Interviewer: The target is the nitrite and sulphite reductase 4Fe-4S region from Bacillota: MFKHLSPTPKTFIGYTISCTGKEFCNLAIVETKKKAKQVIEYLDSKIKLDTPIRIHFTGCPNSCGQKHIADISLQGALIKTDTSCDEAFTIWLGGTLNNTGKFAENLNLRVKSDSVHLVIEKIVLFFKNNKLENEVFNEFVSRIGIDEIKKNI

The starting nanobody, numbered sequentially, is: QVQLVESGGGLVQPGGSLRLSCAASGFTYYTNSMGWYRQAPGKQRELVARFREYIEDEYADSVKGRFTISGDNAKNTVYLQMNSLKPEDTAVYYCNADFYRGRGPGDGYDYWGQGTQVTVSS

A model of the two together, with the target as the first chain:
């Protein structure tokens, strides 16, 4: 008889990139440390995958080019209404550390921060349910295309 | 059975305004998004504006700053406020609703209204 000595490795790996200063007049810096924890814990509780997904969080638009190597990158943004500015993220998909010629692609959407975990869940479930055997996330994004992924969120 | 009914089209002079309405009925499933498309004679149907839950409203470049999409959750209605209308905005405007059940491709349904004519001329 045996016991497994190791727990299942984490599927979702979150990383935050700090942004400095208040460069946006009348705008707040989007909080990322608490958001990263919330999103990762939510996804770990909901979805099991046999491949890891790396998710980078940046609270400021000035570093967007430096983080295009993650599977999913969230870049802080704002949605302006008549009466307020709501914290949001833009979403970039399909980057990889081990493929220097492939950068993440922009979904060209701004997603409300309070609900971004729900949109990421839709993207990850779409991947899980439609990936080929042994296909990793960046390959899926390249095969399916950003426009098709966008239709399914 | 889902039905989408557009209203609010008509004839207007350049620089004028119209407000289109689309009422959805006959369905209880969650809508993924609602939007407006338009088709001028001899041209392909094109997106004008789209609303998605949790996501900033999307607009065609040609209408940004002039058109505003909005919704009324209590009435299952989406609106398109069209200001500063131009002759090139002349088209049949179609309401579209897209239902998504969250399970992947093929789980959604795509519904269209009958269209409402908008004519902008002197």

All structures and outcomes here are computed, not measured.

The first mutant combines N32G and E56D. What happens?

Designer: Binder Asn32 hydrogen-bonds to the target's Ile153 backbone, while Glu56 rests against target Ile79 and Arg110, pairing backbones with the latter. The mutant is far inferior by the score and has no reliable pose. Shortening both side chains may remove support, but their effects cannot be separated.

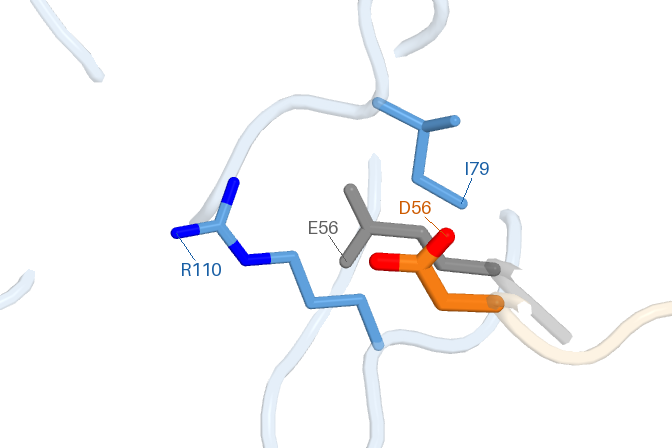
E56D beside Ile79 and Arg110, with the old side chain gray, the new one orange and target residues blue. These views use one predicted model apiece and draw its polar contacts as dashes; the text counts only contacts that most of the models share.

Interviewer: What about R103G?

Designer: Arg103, in CDR3, makes a backbone hydrogen bond to target Asn129. Replacing it is predicted to be harmless, though no gain. Glycine only grazes target Phe126 and Asn130, suggesting the arginine is dispensable.

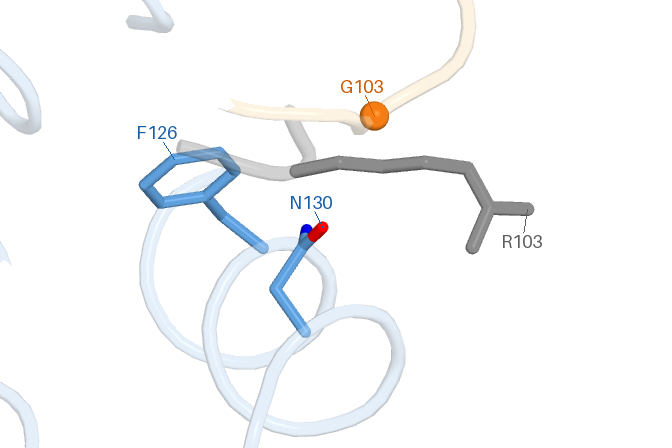
R103G near target Phe126 and Asn130, with the old binder overlaid on the new pose.

Interviewer: And Y54E, Y100F and G104R together?

Designer: Tyr54, in CDR2, pairs backbones with target Lys112 and touches Ser115, Leu118 and Val119. Tyr100 meets target Lys122, and Gly104 brushes target Phe126 and Asn130. The mutant performs about the same in silico. Glu54 keeps those contacts and adds a salt bridge to Lys122, while Phe100 just reaches target Asn152. Binder Arg104 and Glu53 gain backbone hydrogen bonds to Asn130 and Lys112, respectively. Gains and losses may cancel.

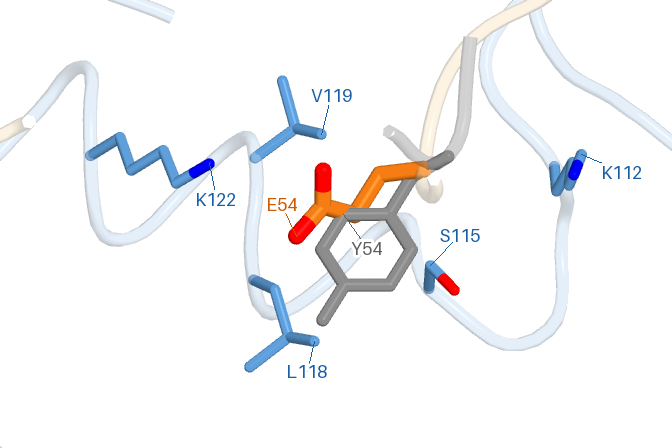
Y54E among target Lys112, Ser115, Leu118, Val119 and Lys122.

Interviewer: What does P105V do?

Designer: Pro105 lies against target Phe126 and Asn130. The modelled interface holds level. Valine, similarly small and nonpolar, keeps both contacts, and it and binder Arg103 form backbone hydrogen bonds to Asn130 without evident benefit.

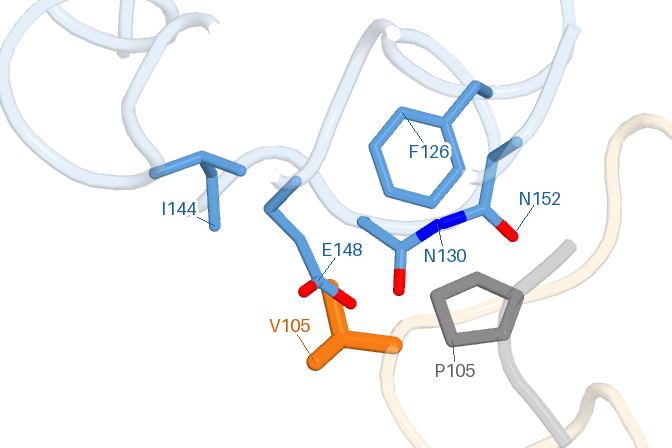
P105V with target Phe126, Asn130 and Asn152.

Interviewer: How about Y54I, E56F and Y100L?

Designer: Tyr54 and Glu56 provide the backbone pairing with target Lys112 and Arg110, and Tyr100 contacts target Lys122. The combination is predicted to impair binding. No dependable pose emerges, so contacts cannot tell us which substitution is responsible.

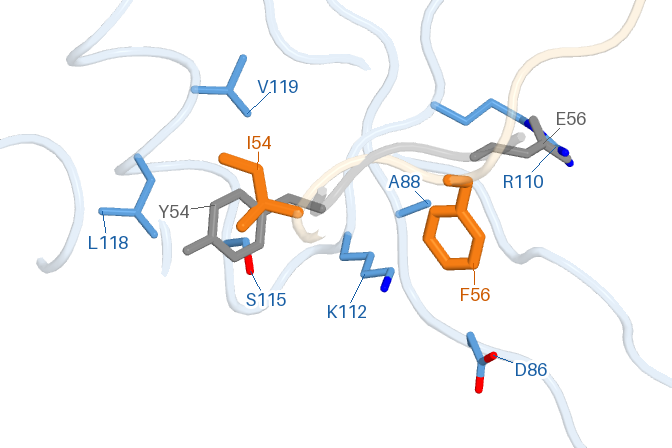
Y54I and E56F near target Ala88, Arg110, Lys112 and Val119.

Interviewer: And Y100E alone?

Designer: This replaces the ring lying on target Lys122, and the result is about equal by the score. Glu100 finds no lasting contact despite its complementary charge, so that packing probably contributes little.

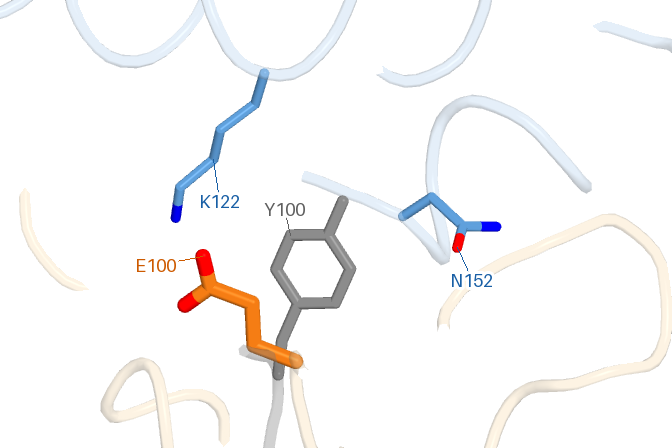
Y100E with target Lys122 and Asn152.

Interviewer: What comes of Y54I, E56D and Y100V?

Designer: The original residues contact target Lys112, Arg110 and Lys122, respectively. This mutant underperforms badly in silico and cannot be placed with confidence. Disturbed CDR2 pairing is a plausible cause, since position 100 tolerates other changes.

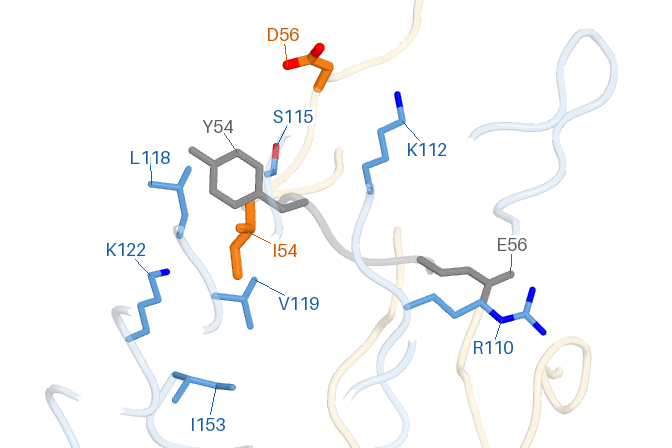
Y54I and E56D near target Arg110, Lys112, Ser115 and Val119.

Interviewer: What about R52L, Y54A and G104S?

Designer: Arg52 lightly touches target Leu109 and Lys150, Tyr54 covers target Leu118 and Val119, and Gly104 skims target Phe126 and Asn130. The modelled interface deteriorates sharply, leaving the pose uncertain. Alanine may be too small to cover that helix surface, though it is not tested alone.

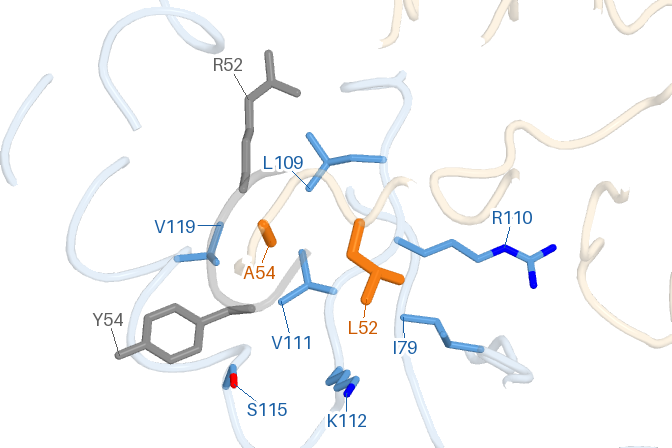
Y54A and R52L near target Leu109, Lys112, Ser115 and Val119.

Interviewer: And Y54W with P105Y?

Designer: Tyr54 sits on that same helix, and Pro105 on target Phe126 and Asn130. The pair is predicted to be harmful and yields no trustworthy pose. Either larger ring might fit poorly. The starting design remains the reference.

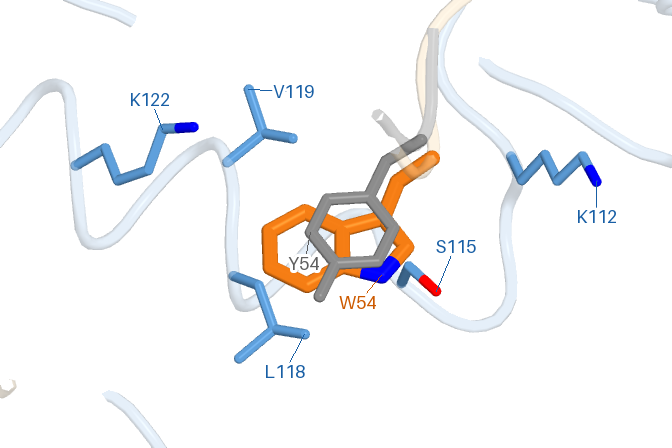
Y54W among target Lys112, Ser115, Leu118, Val119 and Lys122.

Interviewer: What does E56Y do?

Designer: Glu56 touches target Ile79 and Arg110. The mutant outperforms the reference by a wide margin in silico and replaces it. Tyr56 retains those contacts and the backbone pairing, and also reaches target Ala88, Val111 and Lys112. Binder Arg52 settles against target Leu109 and hydrogen-bonds to the Lys150 backbone, despite their like charges. The ring probably covers surface that glutamate leaves bare. Phenylalanine here belongs to an inferior mutant, but its companion substitutions prevent us from concluding that the hydroxyl matters.

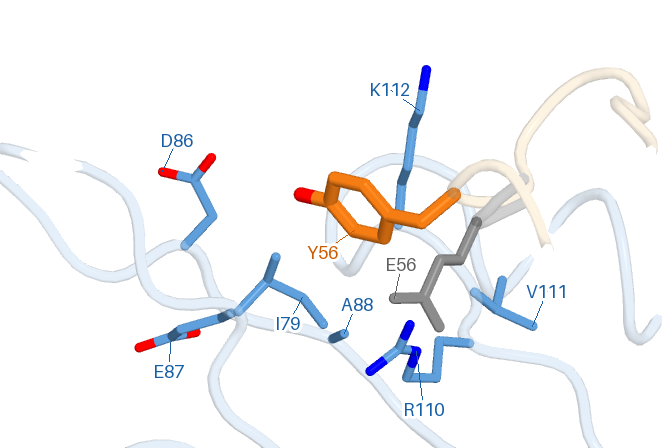
E56Y with target Ile79, Ala88, Arg110, Val111 and Lys112.

Interviewer: On that background, what about T31L, D98Y and G108A?

Designer: Thr31 and Gly108 have no stable contact, and Asp98 grazes target Lys151. The trio is predicted to improve binding and becomes the reference. Tyr98 lies against Lys151, Ala108 makes a backbone hydrogen bond to target Asn152, and Leu31 stays unengaged. Binder Ile55, Tyr100 and Pro105 gain contacts with target Val119, Asn152 and Lys122, respectively, while Arg52 loses its packing and its close approach to Lys150's charge. A closer CDR3 fit may explain the gain, but no single substitution can be credited.

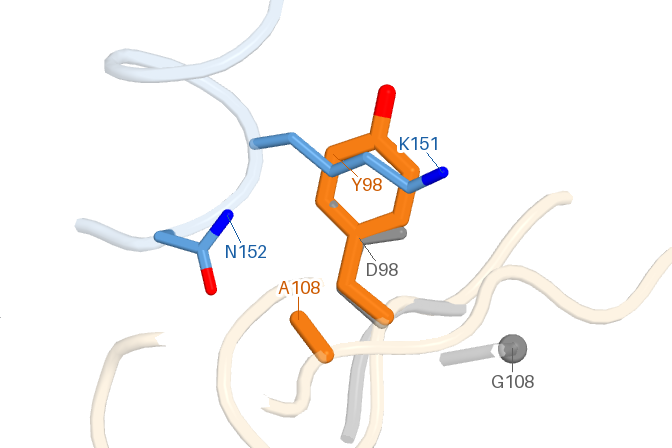
G108A and D98Y near target Lys151 and Asn152, with the old binder overlaid on the new pose.

Interviewer: And Y29D with N32L?

Designer: In CDR1, Tyr29 has no steady partner, while Asn32 now hydrogen-bonds to the target's Lys151 backbone. The mutant is superior by the score, so both substitutions are kept. Leu32 nestles against target Asn152 and Ile153, and Asp29 remains free. Binder Ile55 also reaches Ile153 and Arg52 regains target Leu109, although hydrogen bonds from Arg52 and Gly106 are lost. Nonpolar packing around the target's chain end may outweigh those losses.

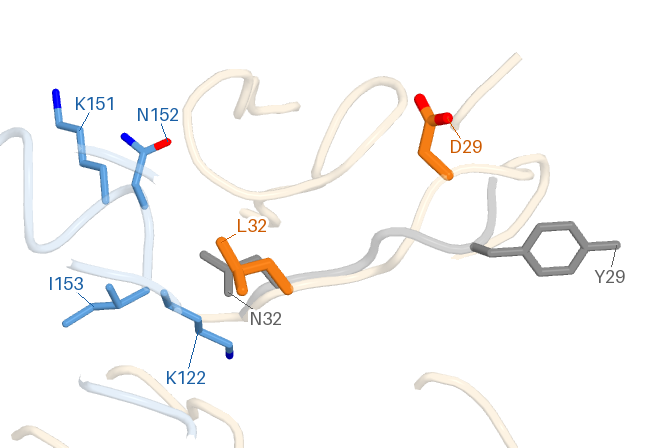
N32L and Y29D with target Lys122, Lys151, Asn152 and Ile153.

Interviewer: How do R101D, G106L and D107G fare?

Designer: Arg101 has no persistent contact, Gly106 makes a backbone hydrogen bond to target Asn130, and Asp107 brushes target Asn152. The modelled interface deteriorates. Asp101 and Leu106 hold no contacts, and Gly107 only skims target Phe126 and Asn152. Binder Leu32, Tyr100 and Pro105 lose their links to Ile153, Asn152 and Lys122, respectively. Moving the glycine may reshape CDR3.

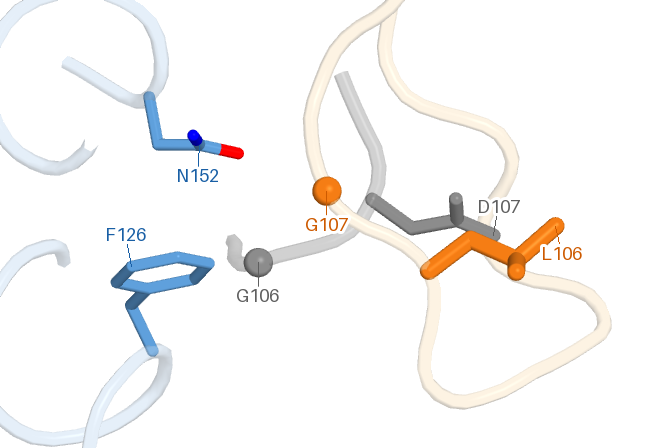
G106L and D107G near target Phe126 and Asn152, with the old binder overlaid on the new pose.

Interviewer: What about D57P?

Designer: Asp57, in CDR2, has no steady target contact. The substitution is predicted to be very harmful. Proline makes none either, and binder Arg52, Ile55 and Tyr100 lose their links to target Leu109, Ile153 and Asn152, respectively. Proline restricts the backbone and lacks an amide hydrogen, so it may distort the segment beside Tyr56.

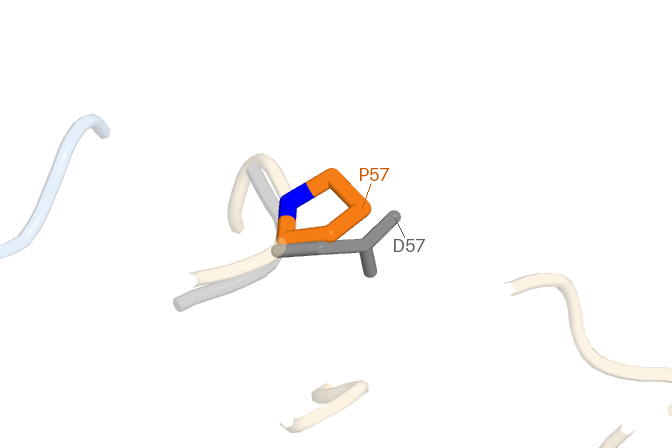
D57P, with no target residue close enough to draw.

Interviewer: And D57P with R101D?

Designer: Neither original residue holds on to the target. This mutant is far inferior by the score, so the reference stands. Neither replacement makes lasting contact, and the same three links disappear, although Arg52 now leans on target Lys150. Proline probably accounts for it, given its effect alone.

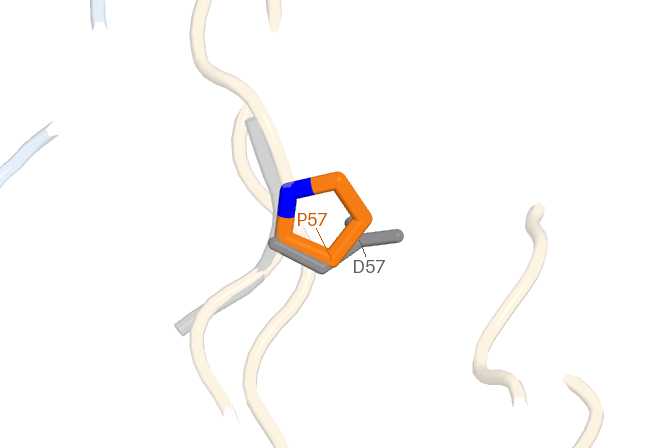
D57P in the double mutant, with no target residue near enough to show.

Interviewer: Which design is best overall?

Designer: The one carrying Y29D, T31L, N32L, E56Y, D98Y and G108A far outperforms the start in silico, with a confidently predicted interface: QVQLVESGGGLVQPGGSLRLSCAASGFTDYLLSMGWYRQAPGKQRELVARFREYIYDEYADSVKGRFTISGDNAKNTVYLQMNSLKPEDTAVYYCNAYFYRGRGPGDAYDYWGQGTQVTVSS

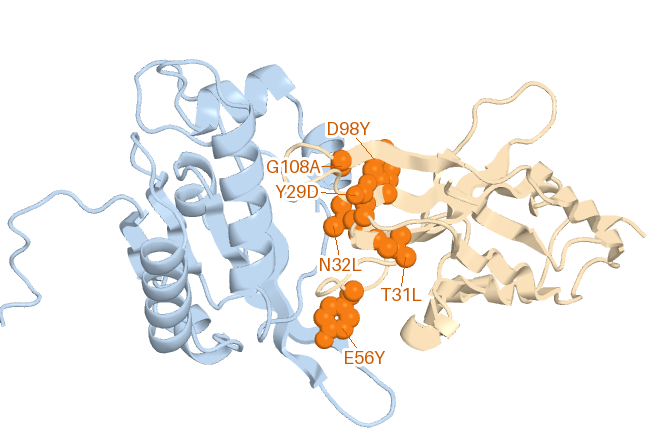
The final complex, with the target pale blue, the binder pale orange and changed side chains as orange spheres.

Interviewer: So what does this target want from a binder?

Designer: The predictions favor a CDR2 whose positions 54 and 56 pair backbones with target Lys112 and Arg110. Tyrosine at 56 is the clearest single gain. Position 54 accommodates tyrosine or, in one combination, glutamate. Ile55 supplies nonpolar packing, and Glu58 a salt bridge to target Lys150.

Around target Lys151 to Ile153, they favor nonpolar Leu32, aromatic Tyr98 and small Ala108, though these arrive in groups. Binder Pro105 and Gly106 add backbone hydrogen bonds to target Asn129 and Asn130, while positions 100, 103 and 105 tolerate some change in the starting design.

They disfavor proline at 57, even without direct contact. With less certainty, because these occur only in combinations, they also disfavor aspartate at 56, glycine at 32, leucine at 106, and isoleucine, alanine or tryptophan at 54.